The target is a bacterial protein containing a thioesterase domain, and the sequence here may cover only that domain. The site consists of strands, edged by loops, and mixes hydrophobic side chains with charged and polar ones. The binder is a nanobody of 118 residues, numbered sequentially along the chain, as is the target.

Target sequence: MDNVAGRGITKDTLMEALGIQVVELNEQRVVATMPVMEATRQPFGMLHGGASVALAETVASVGTFNLIDQANQRAVGLEINANHIRGKRDGIVTAVGIPLHKGRTTMVWDIKIMDENEKLICVSRCTMAIVNINRER

Starting binder: EVQLQESGGGLVQAGGSLRLSCAASGSIPRIFLMGWYRQAPGKQREVVAVINSNGNAYYVDSVKGRFTISRDNAKNTVYLQMNSLKPEDTAVYYCNVKIITPGLKSEWGKGTLVTVSS

This is the structural model for those sequences.
């Protein structure tokens, strides 16, 4: 498993709570999975739209962090939107994120979330801000 | 093209055990998710268990504690050890794999019948 912080430490995080797993991480895309389970379902038993958004933001955040100067910069979510296309009661969803814009201070990601049969569950756009951690003032 | 070969199904008495296996062959760059699904007559196909390439597994609640999924990445093979079988587990069991390609292809096996008699 590729490591976003150098060790893949996700204990006691939202990623662990939702079962999010990054399965591919490179300059062209990020692929991650999330189970449909009690922690990711809404009260009527369908995949929670917010869980899908958390997955999409995770993909954009991990992808951006992979592409920046990790010693001196951080990736911070700026905006996310999503359209929920199809419900799902059980199983696994897979998110694919591709960078649409790789700027000096922002990155924009396109994320599609699909079921096991490649049917669209959610489409999302996420903007990440790139900030310097050694910056003053 | 990926081909999936399931084996290990059959007839077993309640309380018994079966081990299913599914080998993926063909031109496969990398399989990142392997799983077992089942479909009883008149019902929709449902997830039983899935496992990623790092060995992290997810189970439907009805099989937790009784079924164990595992995989051998070198052989592109996934296993389902089914213990304490109940008549409710009777179904056709399907193997599914997801493959790292530009399109993230998903492939299904033809299924193997598991019948649990009371």
């Amino acid at each position: 498993m590729d490591n976003v912080a150098g060790r893949g430490i996700t204990k006691d995080t939202l990623m662990e709570a939702l079962g999010i797993q990054v399965v591919e991480l490179n300059e062209q895309r990020v692929v991650a999975t999330m189970p449909v389970m009690e922690a990711t379902r809404q009260p009527f038993g369908m995949l929670h739209g917010g869980a899908s958004v958390a997955l999409a933001e995770t993909v954009a955040s991990v992808g951006t962090f992979n592409l920046i100067d990790q010693a001196n910069q951080r990736a911070v979510g700026l905006e996310i939107n999503a359209n929920h296309i199809r419900g799902k009661r059980d199983g696994i969803v897979t998110a694919v994120g591709i960078p649409l814009h790789k700027g000096r201070t922002t990155m924009v990601w396109d994320i599609k979330i699909m079921d096991e049969n490649e049917k669209l569950i959610c489409v999302s756009r996420c903007t990440m801000a790139i900030v310097n951690i050694n910056r003053e003032r | 093209e990926v081909q999936l070969q399931e084996s290990g199904g059959g007839l077993v008495q309640a309380g018994g055990s079966l081990r299913l296996s599914c080998a993926a062959s063909g031109s496969i760059p990398r399989i990142f998710l392997m799983g077992w699904y089942r479909q009883a007559p008149g019902k929709q196909r449902e997830v039983v268990a899935v496992i990623n390439s790092n060995g992290n597994a997810y189970y439907v609640d009805s099989v937790k504690g009784r079924f164990t999924i595992s995989r051998d990445n070198a052989k592109n093979t996934v296993y389902l050890q089914m213990n304490s079988l109940k008549p409710e587990d009777t179904a056709v069991y399907y193997c599914n794999v997801k493959i790292i390609t530009p399109g993230l292809k998903s492939e299904w096996g033809k299924g193997t019948l598991v019948t649990v008699s009371s």

All structures and binding effects below come from computation, not measurement. Each step mutates the running best, which at first is the starting binder.

## Step 1: F32S+L33R

Once F32S+L33R is introduced, the predicted interaction weakens sharply. In CDR1, F32 lies against the target's V23, T33 and T94, while L33 just grazes target I92. The variant cannot be placed reliably. Removing a ring and adding a charge probably both suit this nonpolar surface poorly.

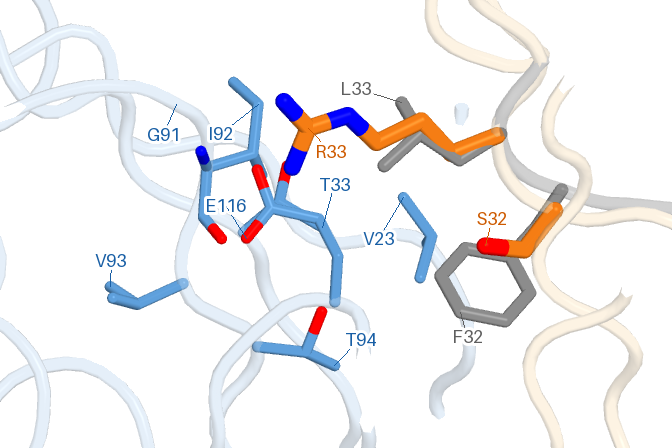
F32S+L33R laid onto the earlier pose near target V23, T33, I92 and T94, with old side chains gray, new ones orange and target residues blue. Dashes in these pictures mark polar contacts in a single prediction; the description keeps to bonds found in a majority of the models.

## Step 2: L33I+T101D

The L33I+T101D form is predicted to grip the target far less tightly, and its position is uncertain. L33I is a modest change beside target I92. In CDR3, T101 hydrogen-bonds to target R29 through its backbone, so an acidic side chain need not improve that contact. Either mutation could be responsible.

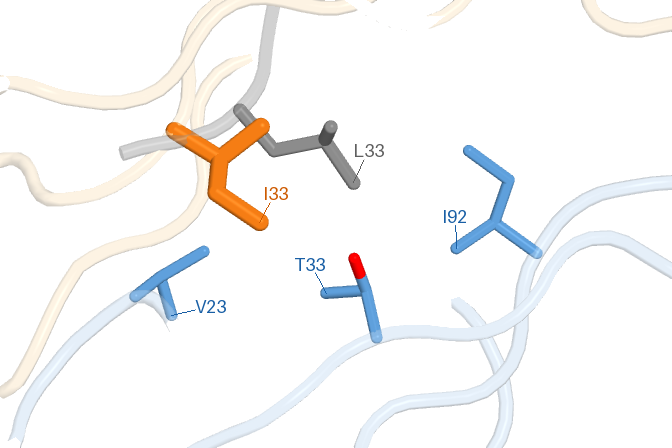
L33I near target V23, T33 and I92.

## Step 3: I100L+L104I

Against the target, I100L+L104I is predicted to perform better than the running best. Both mutations are in CDR3. L100 keeps the contact with target E24 and also reaches V31, while I104 keeps V31 but leaves R29 and V96. Leucine branches farther from the backbone than isoleucine, which may help position 100 reach the valine. Both are carried forward.

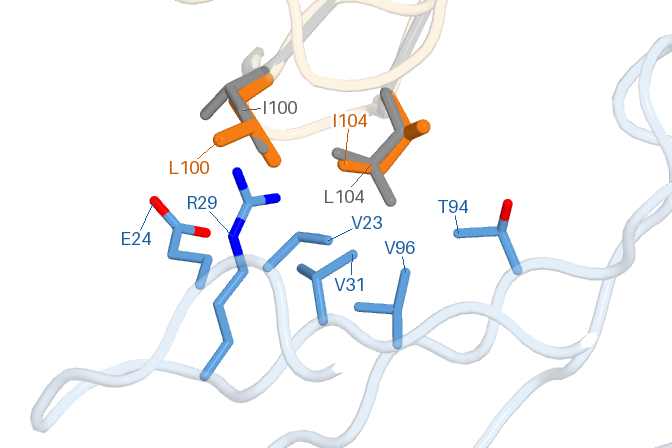
I100L+L104I among target E24, R29, V31 and V96.

## Step 4: T101I+S106L

T101I+S106L versus the running best gives the running best a large predicted advantage. I101 preserves the backbone bond to target R29. At CDR3 position 106, however, serine's hydrogen bonds with target E116 and E118 give way to leucine resting against N117, and binder Y37 loses its bond to E116. This acidic loop seems to prefer a polar partner.

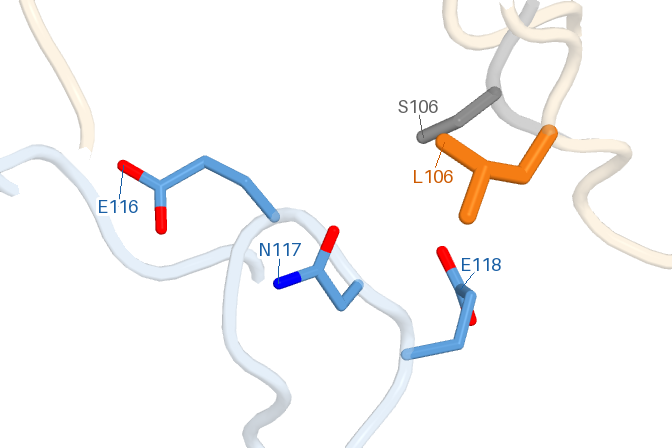
S106L beside target E116, N117 and E118.

## Step 5: F32I+V50Y+L100H

As a result of F32I+V50Y+L100H, much predicted affinity is lost. No dependable placement emerges. The mutations disturb F32 on its patch, CDR2's V50 against target I92, and L100 against target E24 and V31. Tyrosine may crowd the valine's space, and histidine is more polar than leucine, but their effects cannot be separated.

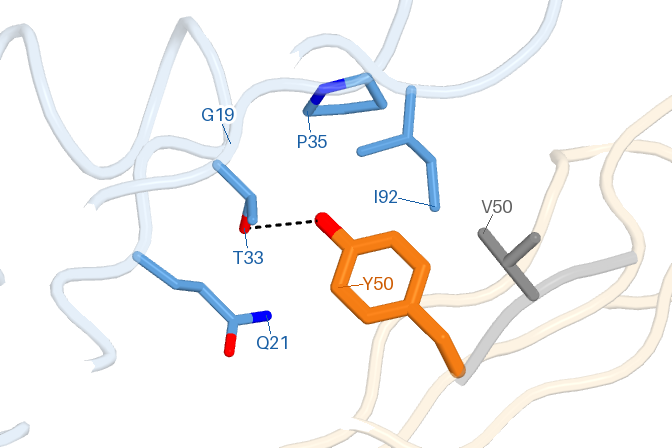
V50Y near target T33, P35 and I92.

## Step 6: F32I+P102A

F32I+P102A may render the binder far less potent, according to the prediction. I32 touches target V23 but no longer T33 or T94, while A102 in CDR3 retains the backbone bond to target R29. New contacts elsewhere do not compensate. Isoleucine seems too small to replace the ring, though losing proline's rigidity may also matter.

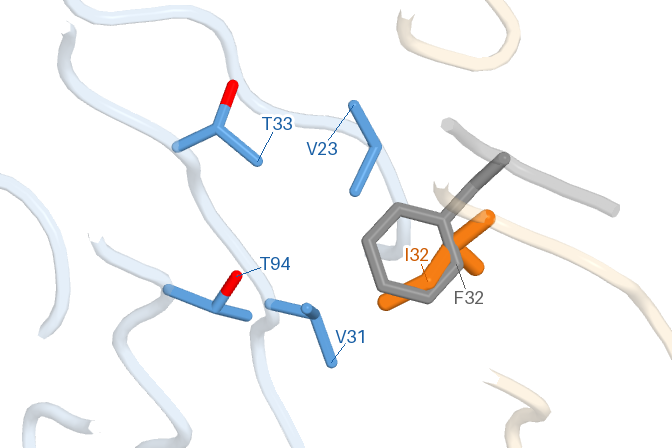
F32I near target V23, T33 and T94.

## Step 7: F32T+Y58M

With F32T+Y58M in place, the modelled interaction becomes much weaker, and the binder has no trustworthy orientation. In the running best, CDR2's Y58 lies against target P35 and I92 and hydrogen-bonds to the G19 backbone. Methionine has neither ring nor hydroxyl, and threonine probably covers little of F32's patch.

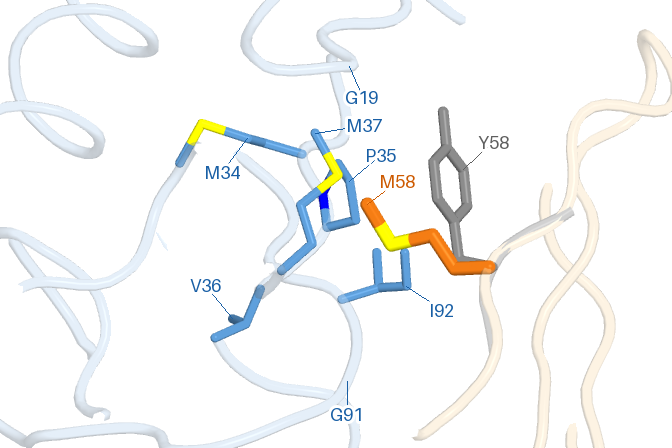
Y58M laid onto the earlier pose near target G19, P35 and I92.

## Step 8: Y58P+L100I

The Y58P+L100I form is expected to hold the target less tightly. P58 keeps target P35 but loses I92 and the G19 bond. I100 keeps target E24 but loses V31, reversing the gain in step 3. Shorter reach at both positions plausibly outweighs a new hydrogen bond from binder N52 to target Q21.

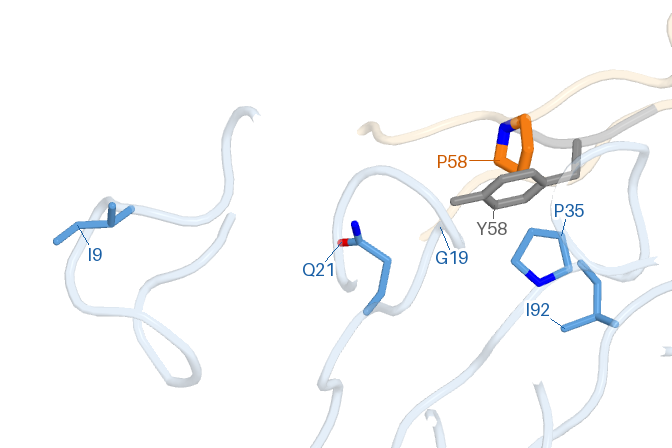
Y58P near target G19, P35 and I92.

## Step 9: V50I+Y58F+P102E

In the prediction, V50I+Y58F+P102E performs worse than the running best. I50 still meets target I92, and E102 keeps the backbone bond to R29. F58, lacking the hydroxyl, retains target P35 but loses G19 and I92. Binder D61 also approaches target E38, a like charge. Either change could contribute to the decline.

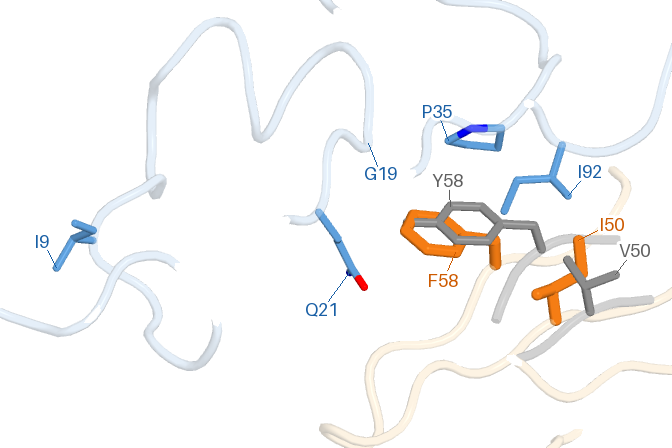
V50I+Y58F near target G19, P35 and I92.

## Step 10: L100R+T101S

Comparing L100R+T101S with the running best, predicted binding strongly favors the running best. Arginine might seem a natural partner for target E24, but position 100 also faces hydrophobic V31, with positive R29 nearby. That setting may disfavor it, although the variant's placement is too uncertain to tell, and T101S could contribute.

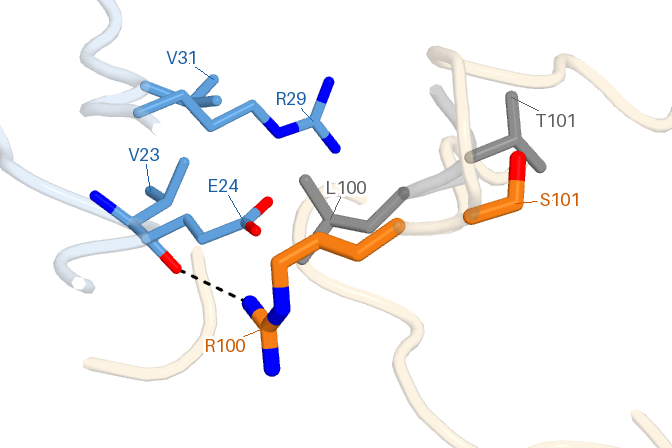
L100R+T101S near target E24, R29 and V31.

## Step 11: P102T+S106L

P102T+S106L brings a loss of predicted affinity. T102 keeps the backbone bond to target R29. L106 leans on target E116 and N117 but again forfeits serine's hydrogen bonds. New bonds from binder K98 to target T94 and binder G103 to target R29 may soften the loss relative to step 4.

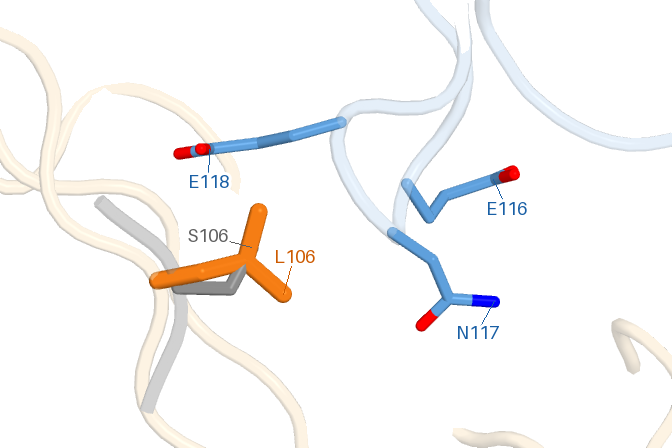
S106L against target E116, N117 and E118.

## Step 12: N54D+T101G

N54D+T101G is predicted to make the binder more potent than the running best. D54 in CDR2 keeps the hydrogen bond to target Q21, which binder N52 now also touches and bonds to. G101 keeps the backbone bond to target R29 without any side chain. Aspartate may suit nearby target R7, and glycine may ease the loop's turn. Both are carried forward.

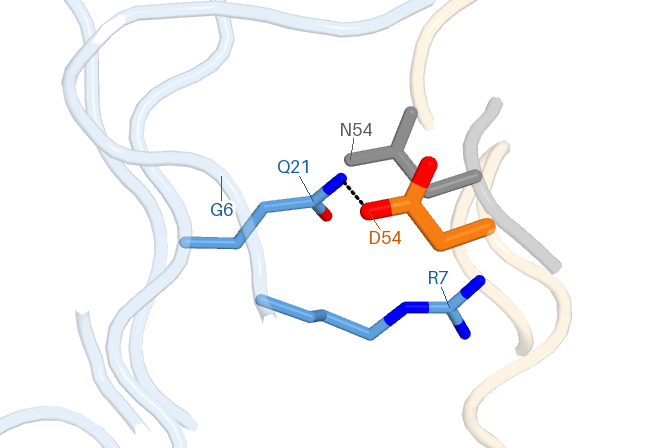
N54D near target R7 and Q21.

## Step 13: F32L+D54N

Once F32L+D54N is introduced, the computed interaction weakens greatly. L32, like isoleucine earlier, keeps only target V23, and N54 makes no lasting contact. Binder L33, V47 and N52 also lose their packing against target I92, D90 and Q21, respectively. Despite some gains elsewhere, the interface appears to loosen beyond the mutated positions.

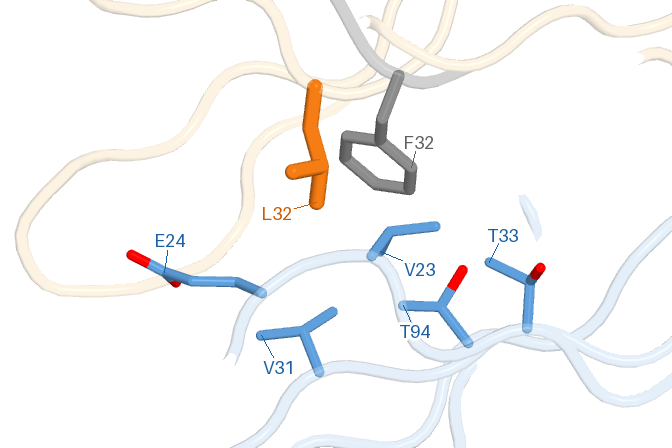
F32L near target V23, T33 and T94.

## Step 14: D54N+L100I

The D54N+L100I form has a much weaker predicted grip. N54 only brushes target Q21, binder N52 stops packing against that glutamine, and I100 again misses target V31. Binder K98 gains a bond to the target's E116 backbone. With F32 intact, the drop suggests that D54, L100 or both matter.

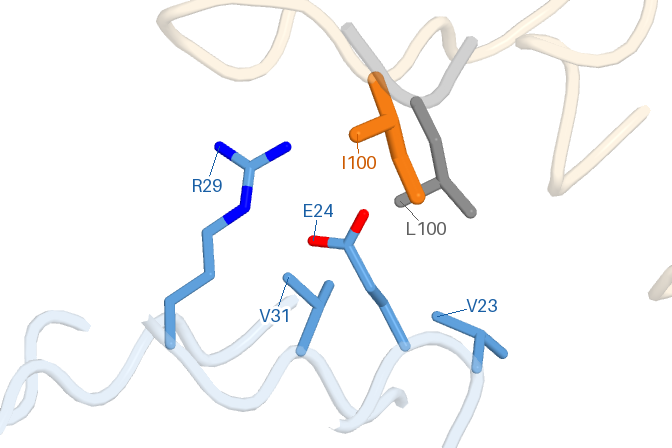
L100I near target E24 and V31.

## Step 15: N52L+G103E

Against the target, N52L+G103E is predicted to outperform the running best. In CDR2, L52 trades the Q21 contacts for packing against target T33 and I92, plausibly burying more nonpolar surface. E103 in CDR3, like the glycine, only skims target R29. Binder K98 gains contact with target T94 and a salt bridge to E118, and binder I104 reaches target V96, while Y58 leaves target M37. Both mutations are carried forward.

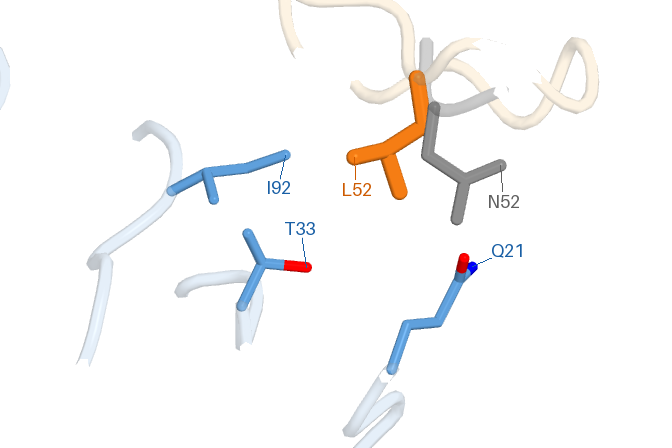
N52L near target Q21, T33 and I92.

## Step 16: I28T+N56S+K98R

I28T+N56S+K98R versus the running best gives the variant the predicted advantage. Position 28 in CDR1 makes no steady contact either way. In CDR2, S56 hydrogen-bonds to target Q21, which asparagine hardly reached. In CDR3, R98 gives up lysine's E118 salt bridge and D115 backbone bond, but bonds to target T94 and the I92 backbone and rests against E116. Arginine's broad, hydrogen-bond-donating tip may suit this spot. All three are carried forward.

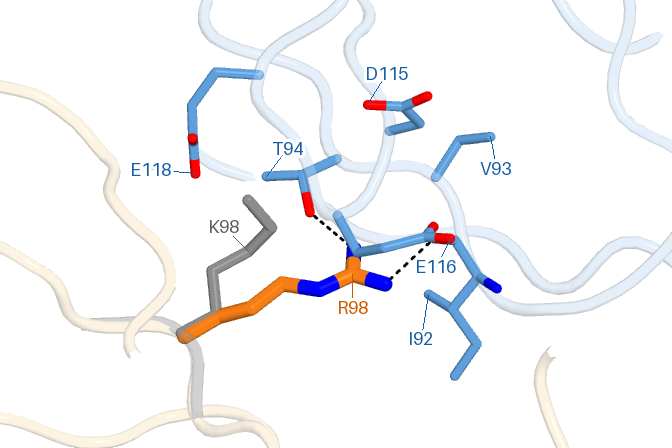
K98R among target I92, T94, D115, E116 and E118.

## The resulting design

The best design overall combines I28T, N52L, N54D, N56S, K98R, I100L, T101G, G103E and L104I. It is predicted to bind far better than the start, with a confidently modelled interface.

Final binder: EVQLQESGGGLVQAGGSLRLSCAASGSTPRIFLMGWYRQAPGKQREVVAVILSDGSAYYVDSVKGRFTISRDNAKNTVYLQMNSLKPEDTAVYYCNVRILGPEIKSEWGKGTLVTVSS

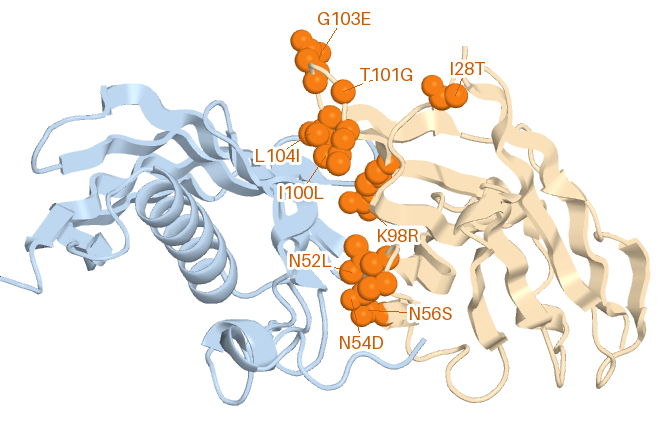
The whole final complex, with the target pale blue, the binder pale orange and side chains that differ from the start as orange spheres.

## What this target wants

The predictions favor a hydrophobic center. Binder F32 covers target V23, T33 and T94, while L33, V50, L52 and Y58 gather around target I92, with Y58 also on P35. Binder L100 and I104 share target V31.

At the edges, they favor polar partners: binder S56 for target Q21, R98 for T94 and the I92 backbone, and S106 for E116 and E118. Binder D54 and R30 form salt bridges with target R7 and E24, respectively. Binder G101 and P102 hold target R29 through their backbones, and framework Y37, W108, V47 and V60 rest against the target's E116 and D90 loops.

The predictions discourage smaller side chains at binder position 32, replacing Y58 or P102, isoleucine or polar residues at 100, leucine at 106, and returning D54 to asparagine. Every step changes several residues together, so these preferences are inferences, firmest where a pattern recurs.